Interviewer: The target is a bacterial HTH hxlR-type domain-containing protein.

Target sequence: MGMRGDVYDRNCPSREIANHATSHWGSLVLGKLVEGTKRFSGLRRAVPGISEKMLAQTLQALERDGLVLREVRPVIPPHVDYTLTPLGTQVAEQIRGLFGWIEDNLPSLLAAQQAYDARRVDNV

Starting minibinder: SDEAFQALFEELVANGLSESQAQESVDYLKDNGIEAFSEKFKDEKDDILHYLMVMNEEAAQNQ

Designer: Every structure and change in binding discussed here is computed, not measured.

Interviewer: What does Lys40Glu do, in the binder's third helix?

Designer: It is predicted to strengthen binding and becomes the parent. The starting design has no reliable docked position, while this one does. Glu40 makes no lasting contact, so contacts don't explain the gain, though negative charge may suit the target's arginine-rich surface.

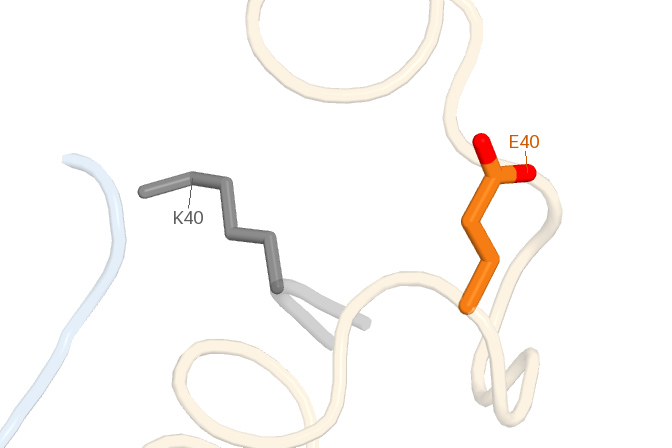
Lys40Glu, with no target residue near enough to draw; close-ups show old side chains in gray, new ones in orange and target residues in blue. Throughout, dashed lines are the polar contacts of just the one model drawn; some don't hold up in repeat predictions, and the text doesn't count them.

Interviewer: And Asp43Thr, in the same helix?

Designer: The calculation strongly disfavors it. Asp43 rests against target Ser41 and forms a salt bridge with target Arg45. Neutral threonine cannot keep that charge pairing, which may be why the variant has no dependable placement.

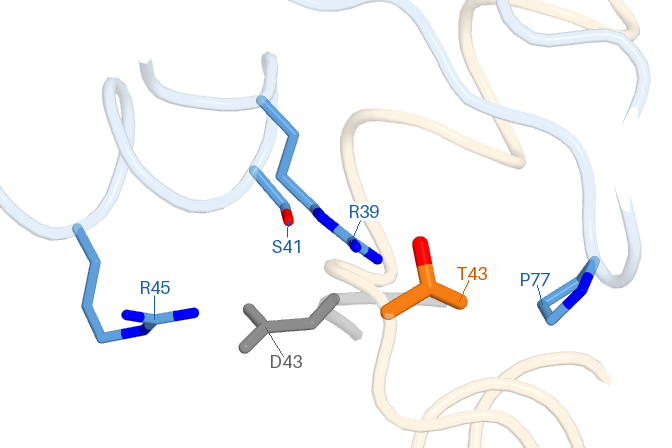
Asp43Thr overlaid on the parent's pose, near target Arg39, Ser41 and Arg45.

Interviewer: What about Asp47His, a turn further along?

Designer: It is expected to reduce affinity sharply. Asp47 nestles against target Arg39, Ser41 and His79, pairing with the arginine's charge and hydrogen bonding to the serine's backbone and side chain. Bulkier, mostly neutral histidine probably cannot reproduce this network, and the docking becomes uncertain.

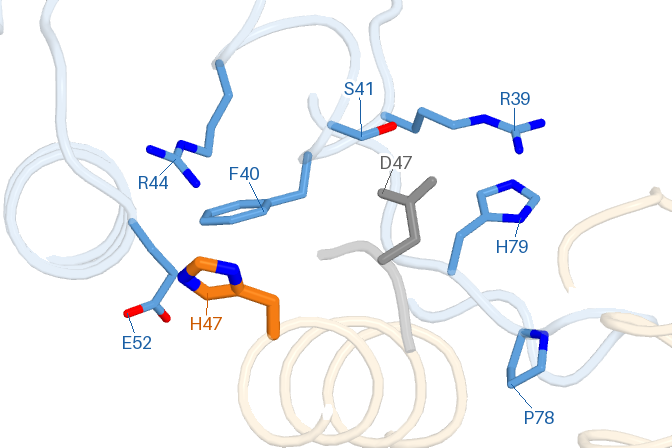
Asp47His overlaid on the parent's pose, near target Arg39, Ser41 and His79.

Interviewer: How does Glu24Gln+Asp46Ala fare?

Designer: The pair is predicted to stabilize the complex greatly and is carried forward. Position 24, in the second helix, loses its contact with target Ile76. Position 46 trades a salt bridge to target Arg44 for glancing contacts with target Phe40, Ser41, Arg44 and Glu52, and binder Asp43 picks up the bridge. Alanine may fit better near the negative Glu52, but neither mutation can be credited alone.

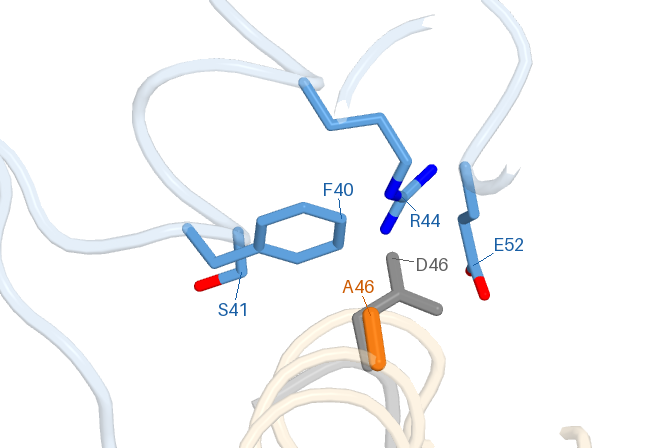
Asp46Ala beside target Phe40, Ser41, Arg44 and Glu52.

Interviewer: And Gln61Ala, near the binder's C-terminus?

Designer: Predicted binding is essentially unchanged, so the parent stays. Neither side chain has a persistent contact with the target.

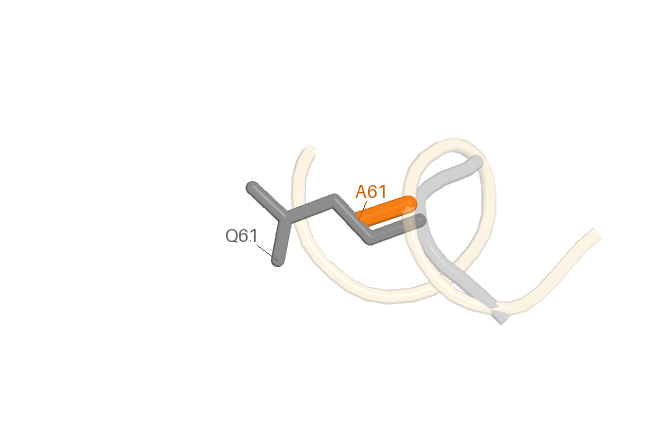
Gln61Ala, with no target residue near enough to draw.

Interviewer: What happens with Asp47Thr?

Designer: It is computed to be highly unfavorable. In this parent Asp47 still touches target Arg39 and His79 and hydrogen bonds to target Ser41. The threonine variant has no reliable pose, suggesting that a hydroxyl cannot stand in for the carboxylate.

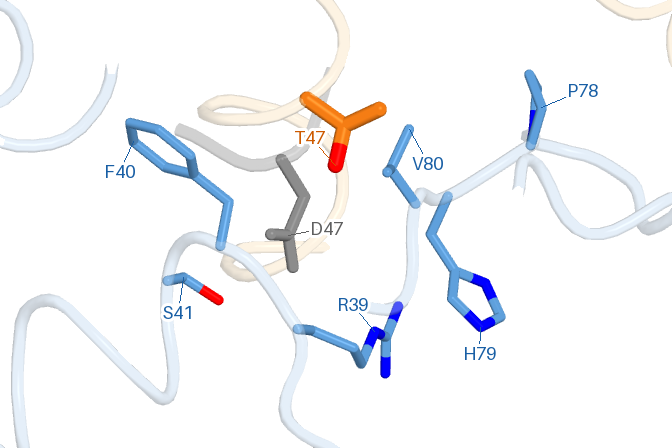
Asp47Thr near target Arg39, Ser41 and His79.

Interviewer: What about its neighbor, with Ile48Asn?

Designer: That is predicted to weaken binding greatly. Ile48 lies against Pro78 in a target loop, whereas asparagine only grazes Pro77 and Pro78. Binder Tyr28 and His50 gain contacts, but Ile34 loses its own. A polar amide is probably a poor partner for nonpolar proline rings.

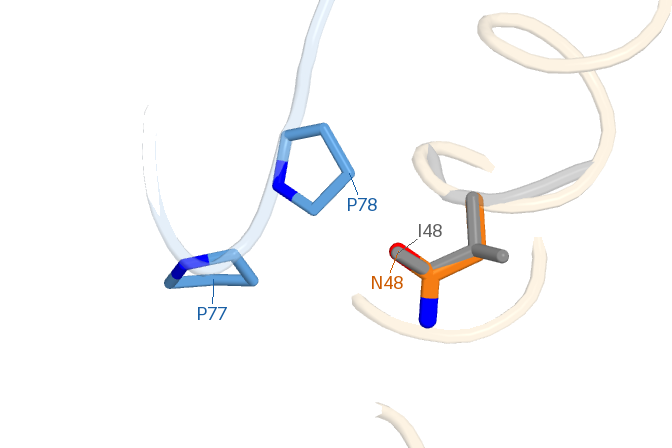
Ile48Asn beside target Pro77 and Pro78.

Interviewer: And Ile48Leu?

Designer: The calculation favors it, making it the new parent. Leucine covers target Pro77 as well as Pro78, perhaps because it branches further from the backbone. Binder Gln24, Ser25 and Tyr28 also settle against that loop, although some contacts elsewhere go, including binder Glu57's salt bridge to target Arg70.

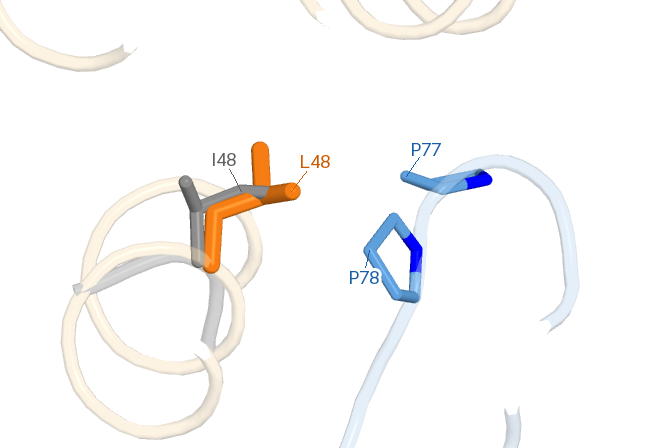
Ile48Leu beside target Pro77 and Pro78.

Interviewer: What comes of Tyr28Arg+Asp47Arg?

Designer: Together they are predicted to destabilize the complex severely, leaving no trustworthy pose. Tyr28, in the second helix, had rested on target Pro77, and Asp47 had paired with target Arg39. Positive charge facing that arginine plausibly repels it, but the two mutations' effects cannot be separated.

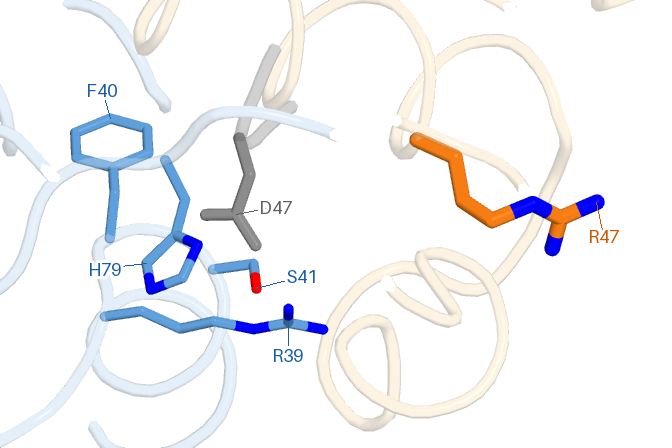
Asp47Arg overlaid on the parent's pose, near target Arg39, Ser41 and His79.

Interviewer: How about Glu57Trp, late in the third helix?

Designer: Affinity is expected to drop steeply. Glu57 only brushes target Gln60 and Arg70, while tryptophan leans on Arg70. However, binder Ser25 leaves target Pro77, and binder Glu44 loses its salt bridge to target Arg39. The large ring may shift the binder at the expense of those distant contacts.

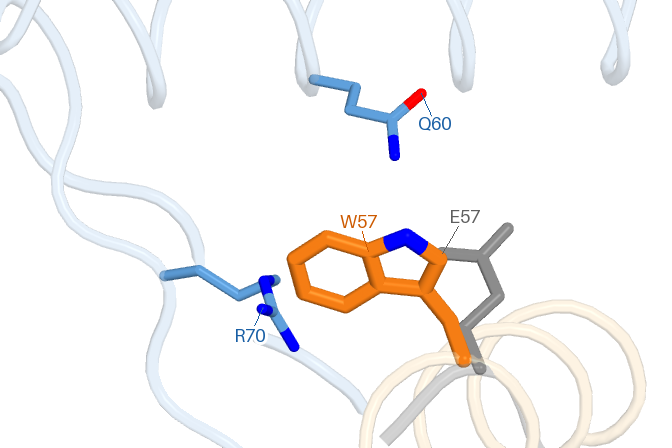
Glu57Trp beside target Gln60 and Arg70.

Interviewer: What does Leu48Met do?

Designer: It is expected to enhance affinity, and this design becomes the parent. Methionine keeps both target prolines, while binder Gln21 gains target Ile76 and binder Tyr51 gains target Pro74 and His79. The flexible, unbranched side chain may let the surrounding residues fit more closely.

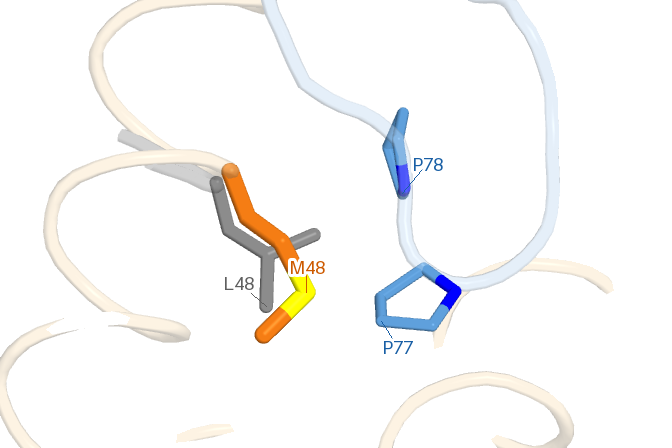
Leu48Met beside target Pro77 and Pro78.

Interviewer: And Asp47Ala?

Designer: The calculation disfavors it heavily, and no reliable docking remains. A methyl group can make neither the salt bridge to target Arg39 nor the side-chain hydrogen bonds to target Ser41. Since alanine is small, crowding alone is unlikely to explain this position's sensitivity.

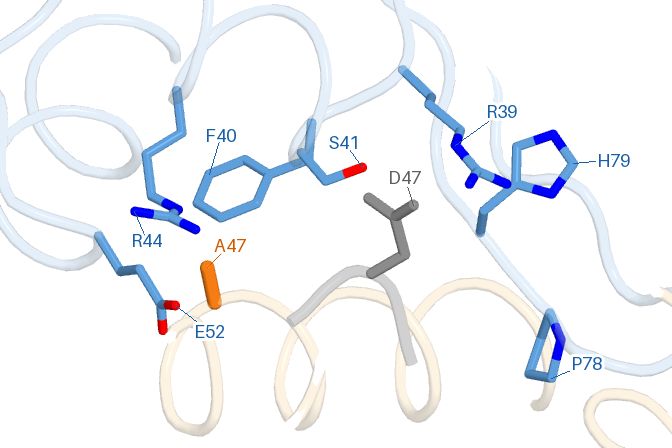
Asp47Ala overlaid on the parent's pose, near target Arg39, Ser41 and His79.

Interviewer: What about Asp47Thr on the current parent?

Designer: Again it is predicted to weaken binding greatly. Aspartate's network with target Arg39, Ser41 and His79 gives way to an uncertain placement. The changes at position 48 apparently don't make the carboxylate dispensable.

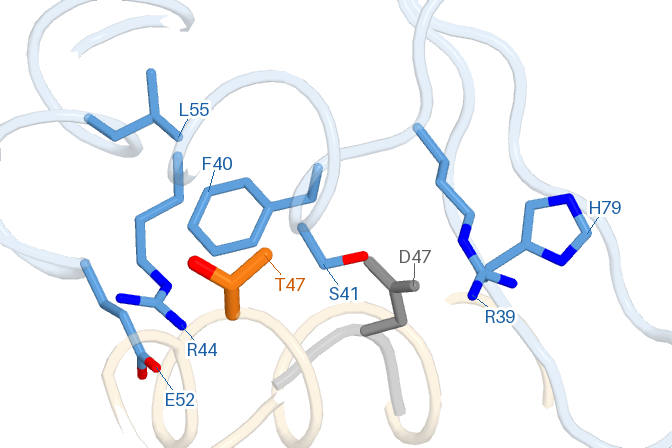
Asp47Thr overlaid on the parent's pose, near target Arg39, Ser41 and His79.

Interviewer: How does Leu29Ile fare, in the second helix?

Designer: It is computed to be very unfavorable. Leu29 just skims target Pro77, and isoleucine makes no stable contact. So small a loss doesn't explain the result; branching next to the backbone may disturb the binder's own helix or core.

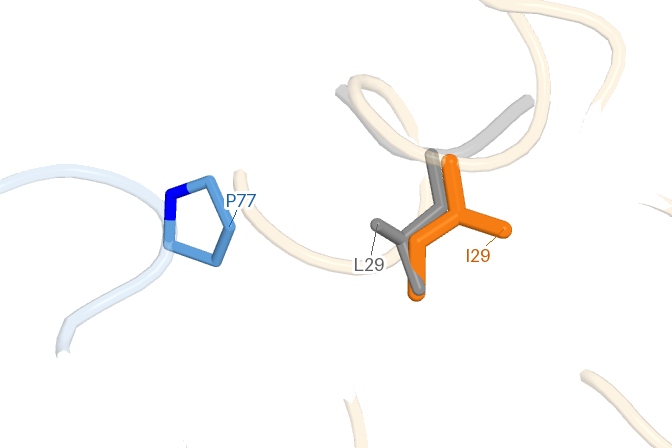
Leu29Ile near target Pro77.

Interviewer: And Met48Leu+Glu58Leu?

Designer: This pair is expected to reduce affinity. Leu48 keeps both target prolines, but position 58 exchanges a salt bridge with target Arg70 for a faint touch. Binder Gln21, Glu39 and Tyr51 also lose contacts. The earlier design with Leu48 already trails methionine, so the missing bridge need not be the whole cause.

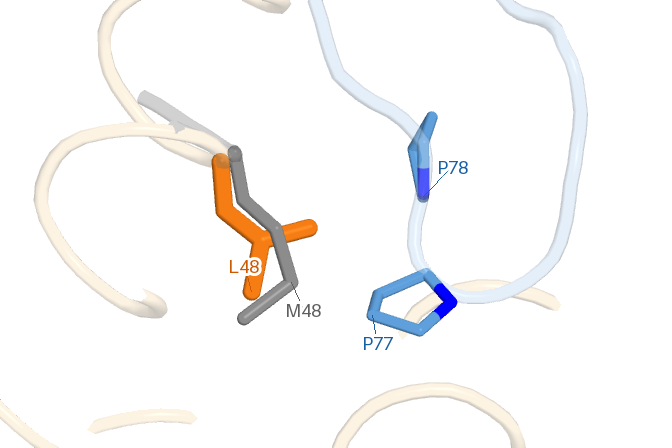
Met48Leu beside target Pro77 and Pro78.

Interviewer: What about Glu39Tyr+Glu58Ile, both in the third helix?

Designer: They are predicted to destabilize the complex substantially, so the parent stands. The glutamates' salt bridges to target Arg45 and Arg70 disappear. Tyr39 finds no lasting partner, and Ile58 only grazes target Arg70 and Val72. Binder Gln21, Gln24 and Ser25 also leave the proline loop. Lost charge pairing probably matters, though each mutation's share is unknown.

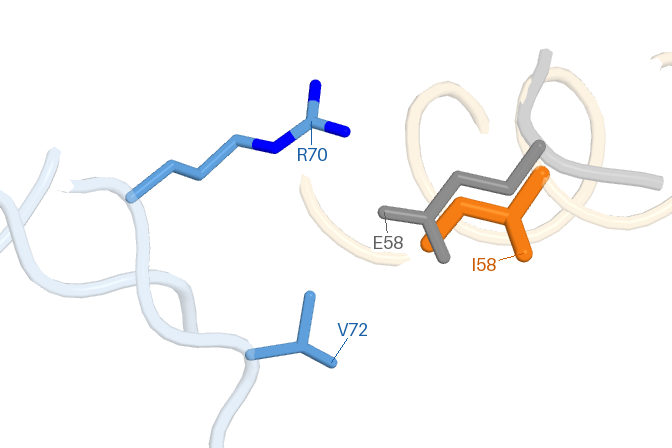
Glu58Ile beside target Arg70 and Val72.

Interviewer: Which design is best overall?

Designer: The one carrying Glu24Gln+Lys40Glu+Asp46Ala+Ile48Met. It has a confidently modelled interface and is predicted to bind far more strongly than the start.

Its sequence: SDEAFQALFEELVANGLSESQAQQSVDYLKDNGIEAFSEEFKDEKADMLHYLMVMNEEAAQNQ

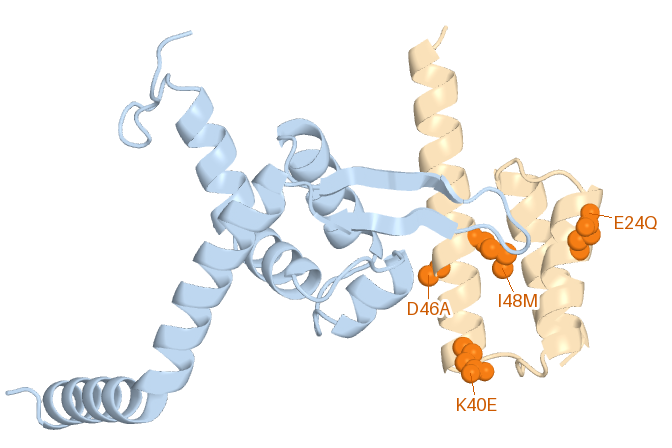
The final complex, with the target pale blue, the binder pale orange and side chains that differ from the start as orange spheres.

Interviewer: What does this target want from a binder?

Designer: The predictions favor acidic side chains facing its arginines. The clearest cases are binder Asp47, at target Arg39 and Ser41, and Asp43, at target Arg44 and Arg45. Binder Glu39, Glu44 and Glu58 add bridges to target Arg45, Arg39 and Arg70 respectively, though none is tested alone.

Against target Pro77 and Pro78, they favor a flexible nonpolar residue at binder position 48: methionine, then leucine, then isoleucine. Binder Gln21, Gln24, Ser25 and Tyr28 flank that loop. Binder His50 hydrogen bonds to target Tyr82, and Tyr51 spreads across target Val72, Pro74, His79 and Val80, but neither is varied.

The calculations argue against removing the carboxylate at binder position 43 or 47, and against a polar amide at 48, tryptophan at 57 or isoleucine at 29.